Designing a nanobody against the FAD assembly factor SdhE

The target was SdhE from Chromatiaceae, a small protein that helps attach the flavin cofactor to succinate dehydrogenase. The binder was a nanobody of 112 residues, numbered sequentially along the chain rather than by an antibody scheme.

Target sequence (possibly one domain of the protein): MNAIQPDANDCMTLPRLRWQCRRGMLELDELLGRFLDCGYPELSPAEQRAFVALLETADPQLHDWFMARSQPPEPSQRALIAHILAVAQAAPHPR

Starting nanobody: EVQLVESGGGLVQAGGSLRLSCVASGISVSSSILAWYRQPPGNERDWVATILARATVYADSVKGRFTVSRDNAKNTLYLQMNSLEPEDTATYYCWDDDRKIWGQGTLVTVSS

Predicted complex (target, then binder):
Amino acid sequence: MNAIQPDANDCMTLPRLRWQCRRGMLELDELLGRFLDCGYPELSPAEQRAFVALLETADPQLHDWFMARSQPPEPSQRALIAHILAVAQAAPHPR
Amino acid sequence: EVQLVESGGGLVQAGGSLRLSCVASGISVSSSILAWYRQPPGNERDWVATILARATVYADSVKGRFTVSRDNAKNTLYLQMNSLEPEDTATYYCWDDDRKIWGQGTLVTVSS
């Protein structure tokens, strides 16, 4: 017997998620915003939940992970950081 | 109950190739976030690769040499390792991110 029922609204709304992606640092805003546009829709629901959890990371720590100054401790964090960077590099032009 | 069972490890000469398997039960490899890790002797576990629904991402140290794939009919995740180097010597683990479950590991030894 399940102790917790699934939330009927499993997906965070895009406006709320976009707000959470605005960190006030140019590098973070560009990486997260592009990923929200180009990578996030292709994630499974489980992967989307992992991305939302990643956004709870403090800005200095998140920036250090993207700059390879330290490594995320959790396996899903490591995969998502690498995936976000890959999506940013796949874009044809920075504009 | 969820289980991950790795196999295919062994002794291989530098420059050689090896394919590891991770057979899953209790989950579907097609709908799970799955990863390969490795633990070199005397060191911490290092991330190798993660397979997502529409992407596979690799650590820089293995990019171009290792390939992850899956066979949904056999519920199996694969790690194809080419151009092996002695630095690739490690116990390789399969990881299910949703359930935080490791397999038991399979040892790969690359001799020079």

The site comprised two largely helical stretches of the target, Glu42 to Ala50 and Pro75 to His83, with Leu43 and Ser44 lying in a loop. It mixed charged, polar and nonpolar side chains.

Every structure here, and every gain, loss or lack of change, was computed rather than measured. A script chose the substitutions, all in the nanobody's binding loops (CDR1, CDR2 and CDR3). Each mutant was built from and compared with the best design so far, called the reference. The first reference was the starting nanobody, which could not be placed confidently on the target.

1. The first mutant combined p.Leu52Glu and p.Ala53Leu in CDR2, where neither original residue had contacts that could be assigned. It scored below the reference and was discarded. Its position on the target was also uncertain, so there was no structural explanation.

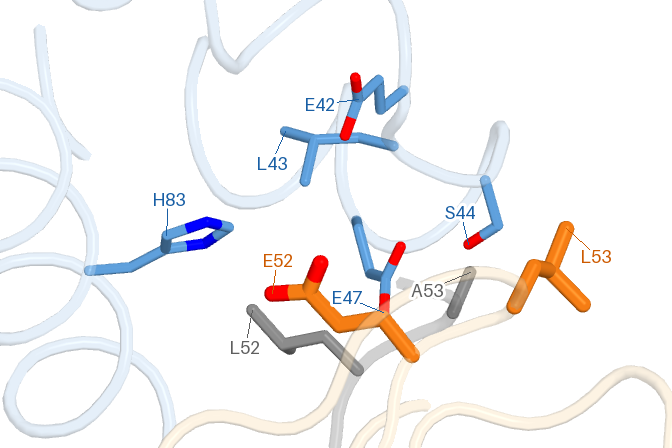
Substitutions p.Leu52Glu and p.Ala53Leu, with old side chains gray, new ones orange, and target Glu42, Leu43, Ser44, Glu47 and His83 blue. Throughout, dashed lines are the polar contacts of just the one model drawn; the text goes by what most predictions agree on, which may be fewer bonds.

2. In CDR1, p.Ser31His and p.Ile33Val replaced two more residues without known partners. Predicted binding was greatly improved, and this mutant became the reference. A defined complex emerged: His31 lay against target Ser44, with a backbone hydrogen bond between them, and Val33 rested on target Glu47. The histidine may have helped anchor CDR1 to the target's loop, although neither substitution was tested alone.

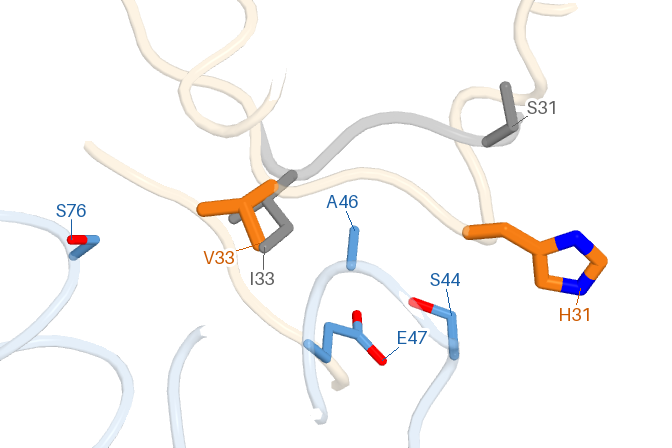
Substitutions p.Ser31His and p.Ile33Val beside target Ser44, Ala46, Glu47 and Ser76.

3. The substitution p.Thr50Leu enlarged a CDR2 residue that lay against target Pro75. The mutant scored far below the reference and was set aside. No reliable binding geometry remained. Leucine is chemically a reasonable partner for a proline ring, and the contacts did not explain its failure in this sequence.

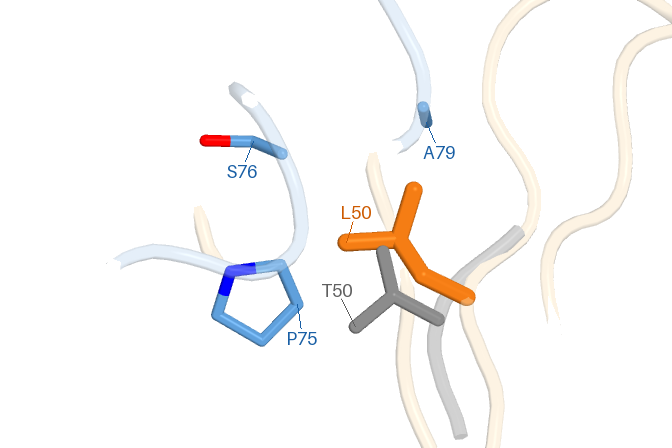
Substitution p.Thr50Leu beside target Pro75, Ser76 and Ala79.

4. Ala53 in CDR2, which touched target His83 and made a backbone hydrogen bond to target Glu47, was changed by p.Ala53Gln. This was predicted to weaken binding sharply, and alanine stayed. The complex became uncertain, perhaps because a flexible side chain gained too little there to offset the cost of holding it still.

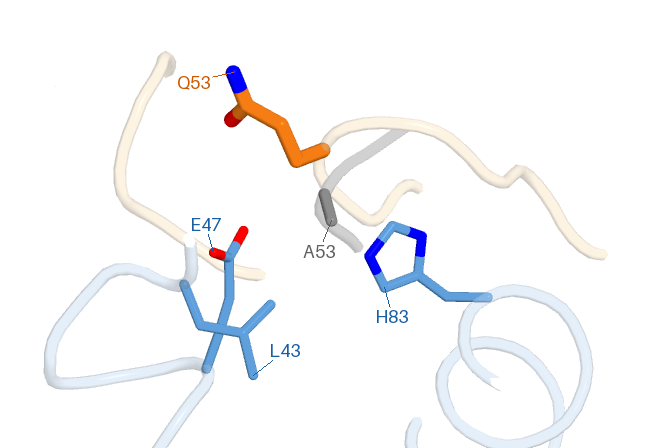
Substitution p.Ala53Gln, overlaid on the reference pose, with target Leu43, Glu47 and His83.

5. Next came p.Leu52Tyr and p.Val57Met in CDR2, with p.Asp98Val in CDR3. Leu52 had packed against target Glu47 and Leu80, and Val57 against target Arg78 and Ala79. Asp98 had touched target Ala46 and formed a salt bridge with target Arg49. Predicted binding was greatly reduced, and the reference stood. The mutant had no dependable placement. Valine cannot form a salt bridge, but the bulkier CDR2 residues could equally have been responsible.

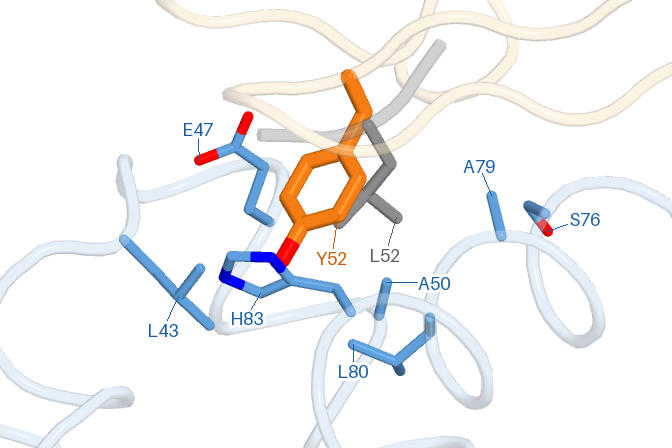
Substitution p.Leu52Tyr, overlaid on the reference pose, with target residues including Glu47, Ala79 and Leu80.

6. The pair p.Asp97Asn and p.Asp98Arg altered neighbouring CDR3 aspartates, the first hydrogen-bonded to target Ser76 and the second paired with target Arg49. The mutant fell far below the reference and was dropped. New contacts could not be assigned. An arginine facing Arg49 would turn attraction into repulsion, a plausible cause, though the asparagine may have contributed.

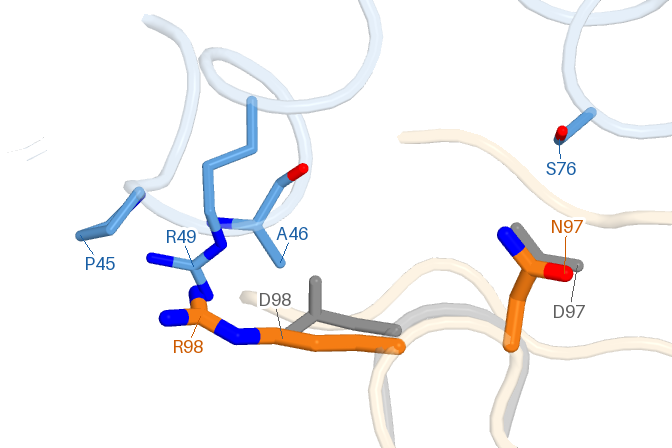
Substitutions p.Asp97Asn and p.Asp98Arg, overlaid on the reference pose, with target Pro45, Ala46, Arg49 and Ser76.

7. With p.Leu52Thr and p.Asp98Tyr, the script replaced the leucine lying on target Glu47 and Leu80 and the aspartate beside target Ala46 and Arg49. Together they were predicted to weaken binding greatly, and neither was kept. The orientation was no longer clear. Threonine offers less nonpolar surface and tyrosine lacks the negative charge, so either loss could have mattered.

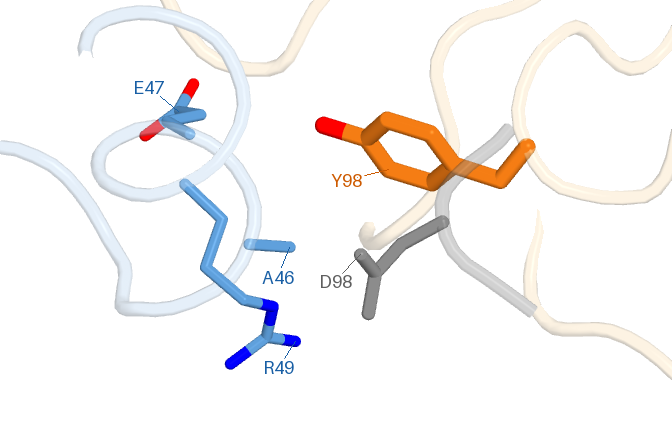
Substitution p.Asp98Tyr beside target Ala46, Glu47 and Arg49.

8. The substitutions p.His31Leu and p.Val57Gln changed the histidine at target Ser44 and the valine against target Arg78 and Ala79. This mutant scored far below the reference, which was retained. It adopted no convincing pose. Leucine can still make backbone hydrogen bonds, so the cause may have been lost ring packing, or a polar glutamine in place of the compact valine.

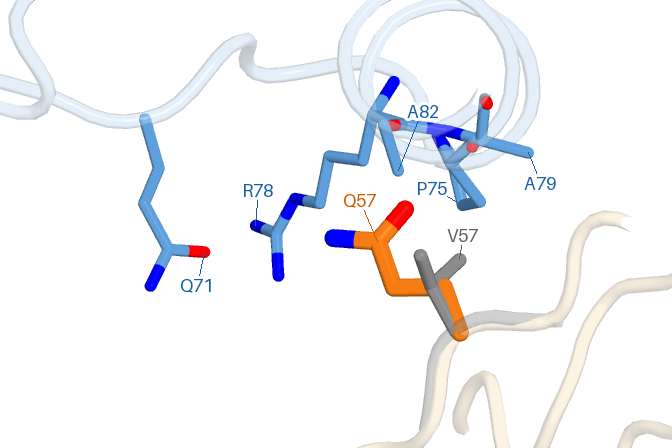
Substitution p.Val57Gln, overlaid on the reference pose, with target residues including Pro75, Arg78 and Ala79.

9. One mutant carried p.Thr50Gln, p.Asp97Thr and p.Asp98Pro, at residues that contacted target Pro75, Ser76 and Arg49, respectively. Predicted binding was severely reduced, and the mutant was abandoned. Its interface could not be defined. Proline removed an acid and may have distorted CDR3, but its effect was inseparable from those of the other substitutions.

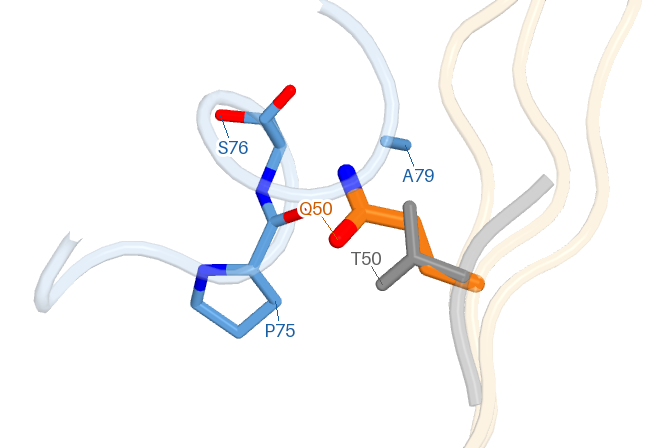
Substitution p.Thr50Gln, overlaid on the reference pose, with target Pro75, Ser76 and Ala79.

10. The substitution p.Ala53Glu put an acid in place of the alanine that met target Glu47 and His83. The result scored far below the reference and was not carried forward. Confidence in the complex was lost. Repulsion from target Glu42 and Glu47 was possible, but the similar result with neutral glutamine suggested that charge was not the whole cause.

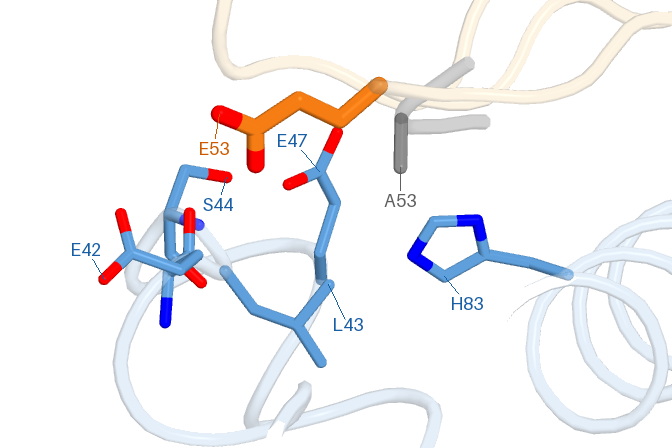
Substitution p.Ala53Glu, overlaid on the reference pose, with target Glu42, Leu43, Ser44, Glu47 and His83.

11. In CDR2, p.Ala55Trp replaced an alanine touching target Ala82 and His83, while p.Asp97Pro and p.Asp98Asn replaced the partners of target Ser76 and Arg49. The combination was predicted to weaken binding markedly and was rejected. No trustworthy complex was obtained. Tryptophan may have crowded the target helix, or the changes to CDR3 may have cost its polar contacts.

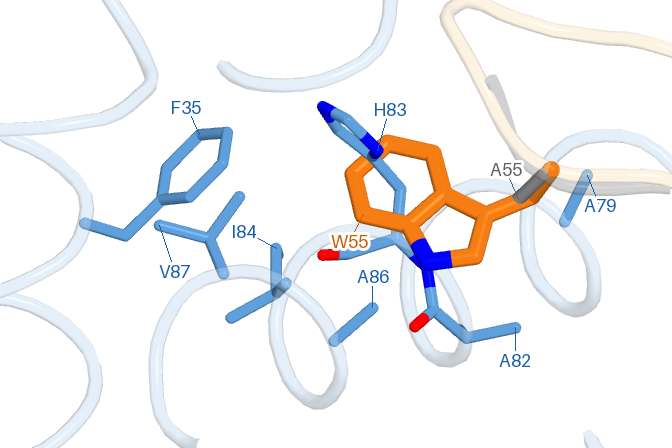
Substitution p.Ala55Trp, overlaid on the reference pose, with target residues including Ala79, Ala82 and His83.

12. A positive charge was introduced by p.Ala53Arg, at the alanine beside target Glu47 and His83. Predicted binding was greatly reduced, leaving the reference in place. Here too the geometry was unresolved. Neutral, acidic and basic side chains had now fared alike, suggesting that their shared length and flexibility suited this spot poorly.

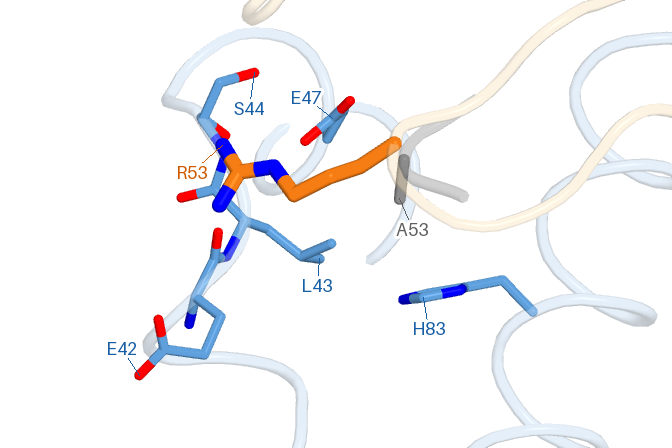
Substitution p.Ala53Arg, overlaid on the reference pose, with target Glu42, Leu43, Ser44, Glu47 and His83.

13. The same alanine, with its contacts to target Glu47 and His83, was changed by p.Ala53His. The mutant scored above the reference and replaced it. His53 kept the backbone hydrogen bond, gained a further hydrogen bond to Glu47, and packed against target Glu42, Leu43 and His83, although nanobody Ala55 lost touch with target Ala82. A compact, flat ring able to donate a hydrogen bond apparently fitted where flexible chains had not.

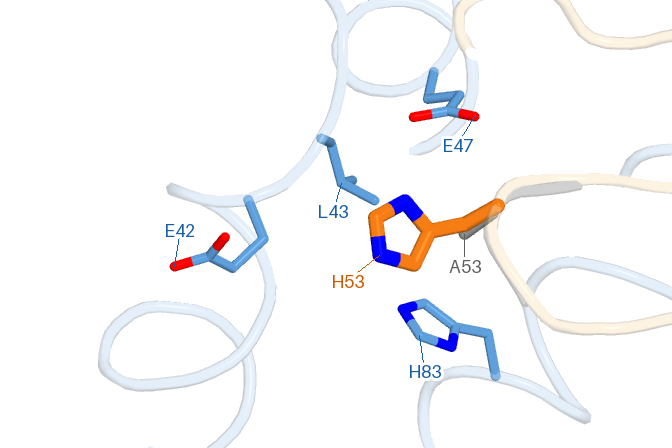
Substitution p.Ala53His beside target Glu42, Leu43, Glu47 and His83.

14. The next mutant combined p.Leu52Phe, p.Val57Leu and p.Asp97Thr. Leu52 lay on target Glu47 and Leu80, Val57 lay on target Arg78 and Ala79, and Asp97 now only grazed target Ser76. It scored far below the reference and was discarded. Phe52 reached target Ala50 and Ala79 in addition to the old partners, while Leu57 and Thr97 kept their predecessors' contacts. However, nanobody Thr50 no longer met target Pro75. The larger side chains may have shifted CDR2, gaining contact in one place at the expense of another.

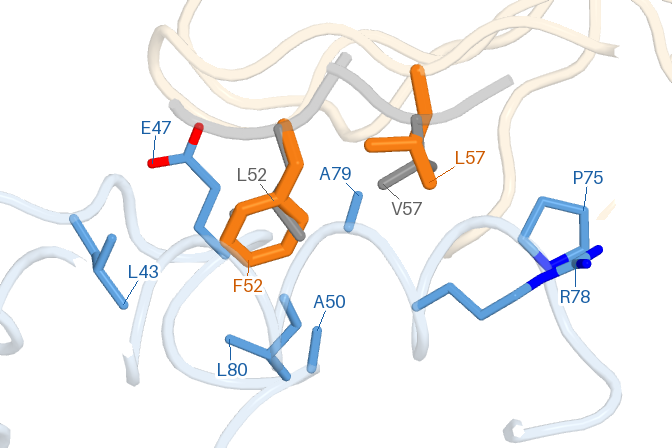
Substitutions p.Leu52Phe and p.Val57Leu with target residues including Glu47, Ala50, Arg78, Ala79 and Leu80.

15. All three loops were altered by p.Ser30Leu, p.Thr50Asn and p.Asp98Asn. Ser30 had brushed target Glu47, Thr50 had rested on target Pro75, and Asp98 had paired with target Arg49. Predicted binding was steeply reduced, and none was retained. The nanobody could not be positioned reliably. Asparagine resembles aspartate but is uncharged, so the result was consistent with a role for the salt bridge without isolating it.

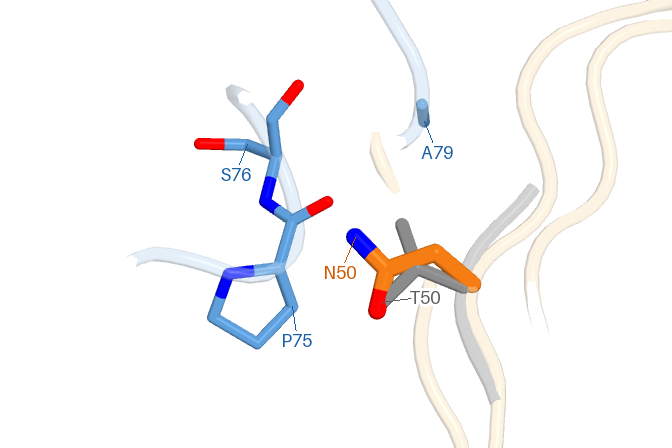
Substitution p.Thr50Asn, overlaid on the reference pose, with target Pro75, Ser76 and Ala79.

16. The substitutions p.His53Arg, p.Val57Glu and p.Asp97Glu replaced the histidine bonded to target Glu47, the valine on target Arg78 and Ala79, and the aspartate at the edge of target Ser76. They were predicted to weaken binding greatly, so the reference was kept. No clear interface survived. Arg53 was a likely contributor, having already been unfavourable alone.

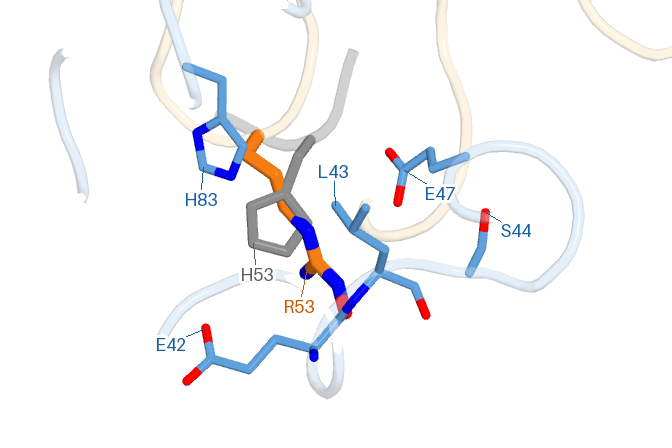
Substitution p.His53Arg beside target Glu42, Leu43, Ser44, Glu47 and His83.

17. In CDR1, p.His31Gly removed the ring lying on target Ser44, and p.Ser32Arg lengthened a residue in marginal contact with target Glu47. The mutant scored far below the reference and went no further. Its placement was doubtful. Glycine may have sacrificed packing and loosened the loop, or the arginine may have lacked room.

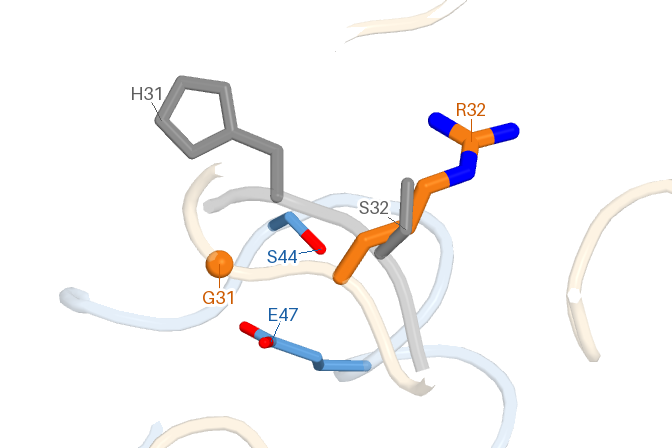
Substitutions p.His31Gly and p.Ser32Arg, overlaid on the reference pose, with target Ser44 and Glu47.

18. The reversion p.Val33Ile was joined by p.Thr50Leu and, in CDR3, p.Arg99Lys. Val33 had touched target Glu47 and Thr50 target Pro75, while Arg99 had no consistent partner. Predicted binding was greatly improved, and the mutant became the reference. Ile33 stayed on Glu47, and Leu50 covered both Pro75 and target Ser76. Lys99 lay near the like charge of target Arg49, and nanobody Ala55 lost contact with target His83. Fuller nonpolar packing may have outweighed these drawbacks. Because p.Thr50Leu alone had been harmful in mutant 3, its value apparently depended on the accompanying substitutions or on His53.

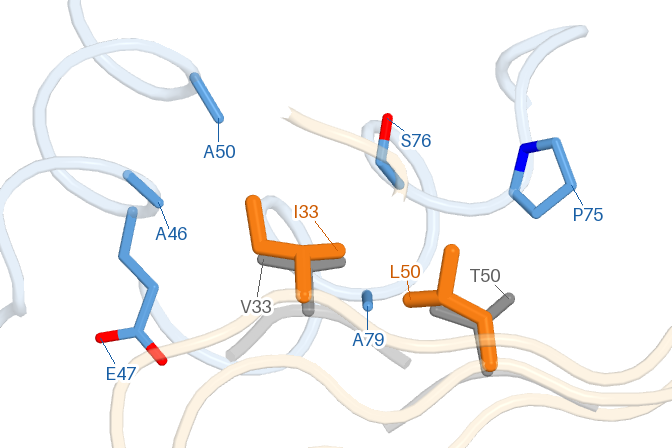
Substitutions p.Val33Ile and p.Thr50Leu with target Ala46, Glu47, Ala50, Pro75, Ser76 and Ala79.

19. The pair p.Ile33Met and p.Leu50Lys changed the residues packed against target Glu47 and against target Pro75 and Ser76, respectively. This mutant scored far below the reference and was dropped. It yielded no credible complex. A charged lysine beside the proline ring was a plausible cause, though the flexible methionine could also have contributed.

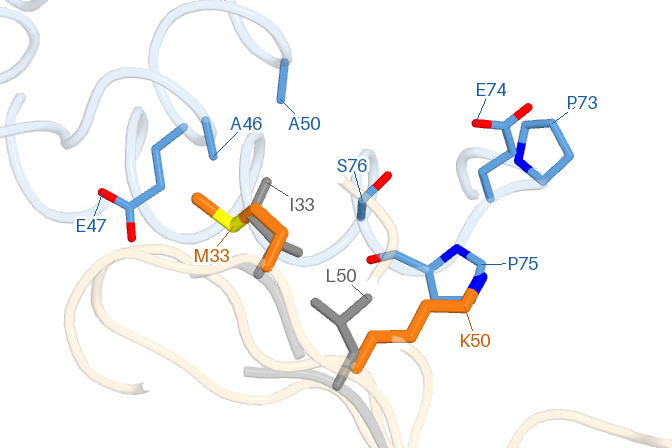
Substitutions p.Ile33Met and p.Leu50Lys, overlaid on the reference pose, with target residues including Glu47, Pro75 and Ser76.

The best design was mutant 18, which scored far above the start and had a confidently predicted interface. Its net substitutions were p.Ser31His, p.Thr50Leu, p.Ala53His and p.Arg99Lys.

Final nanobody: EVQLVESGGGLVQAGGSLRLSCVASGISVSHSILAWYRQPPGNERDWVALILHRATVYADSVKGRFTVSRDNAKNTLYLQMNSLEPEDTATYYCWDDDKKIWGQGTLVTVSS

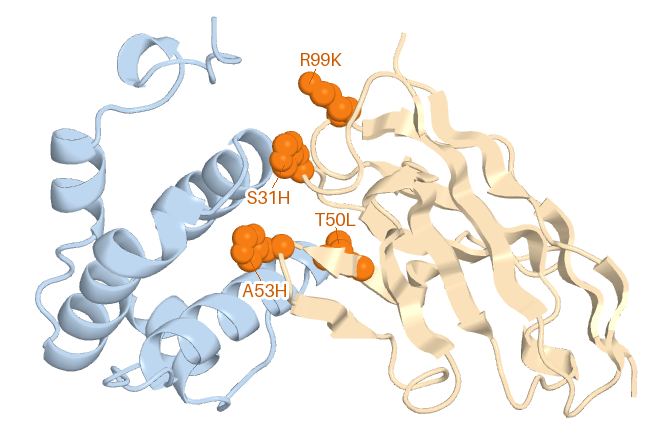
The final complex, with the target pale blue, the nanobody pale orange, and side chains that differ from the start as orange spheres.

Around target Glu42 to Glu47, the predictions favoured histidine at nanobody positions 31 and 53. His31 lay on target Ser44, and His53, the only gain isolated by a single substitution, hydrogen-bonded to target Glu47 and reached target His83. Elsewhere they favoured modest nonpolar side chains: Ile33 on target Glu47, Leu52 across target Glu47, Ala79 and Leu80, Ala55 and Val57 around target Ala79, and, in the final sequence context, Leu50 beside framework Trp47 on target Pro75. In CDR3 they favoured keeping Asp97, hydrogen-bonded to target Ser76, and Asp98, paired with target Arg49, although neither was changed alone.

The clearest thing to avoid was a long, flexible side chain at position 53. Evidence from combined substitutions also argued against aromatic residues at 52 or 55, amides or lysine at 50, and loss of the histidine at 31 or the acid at 98.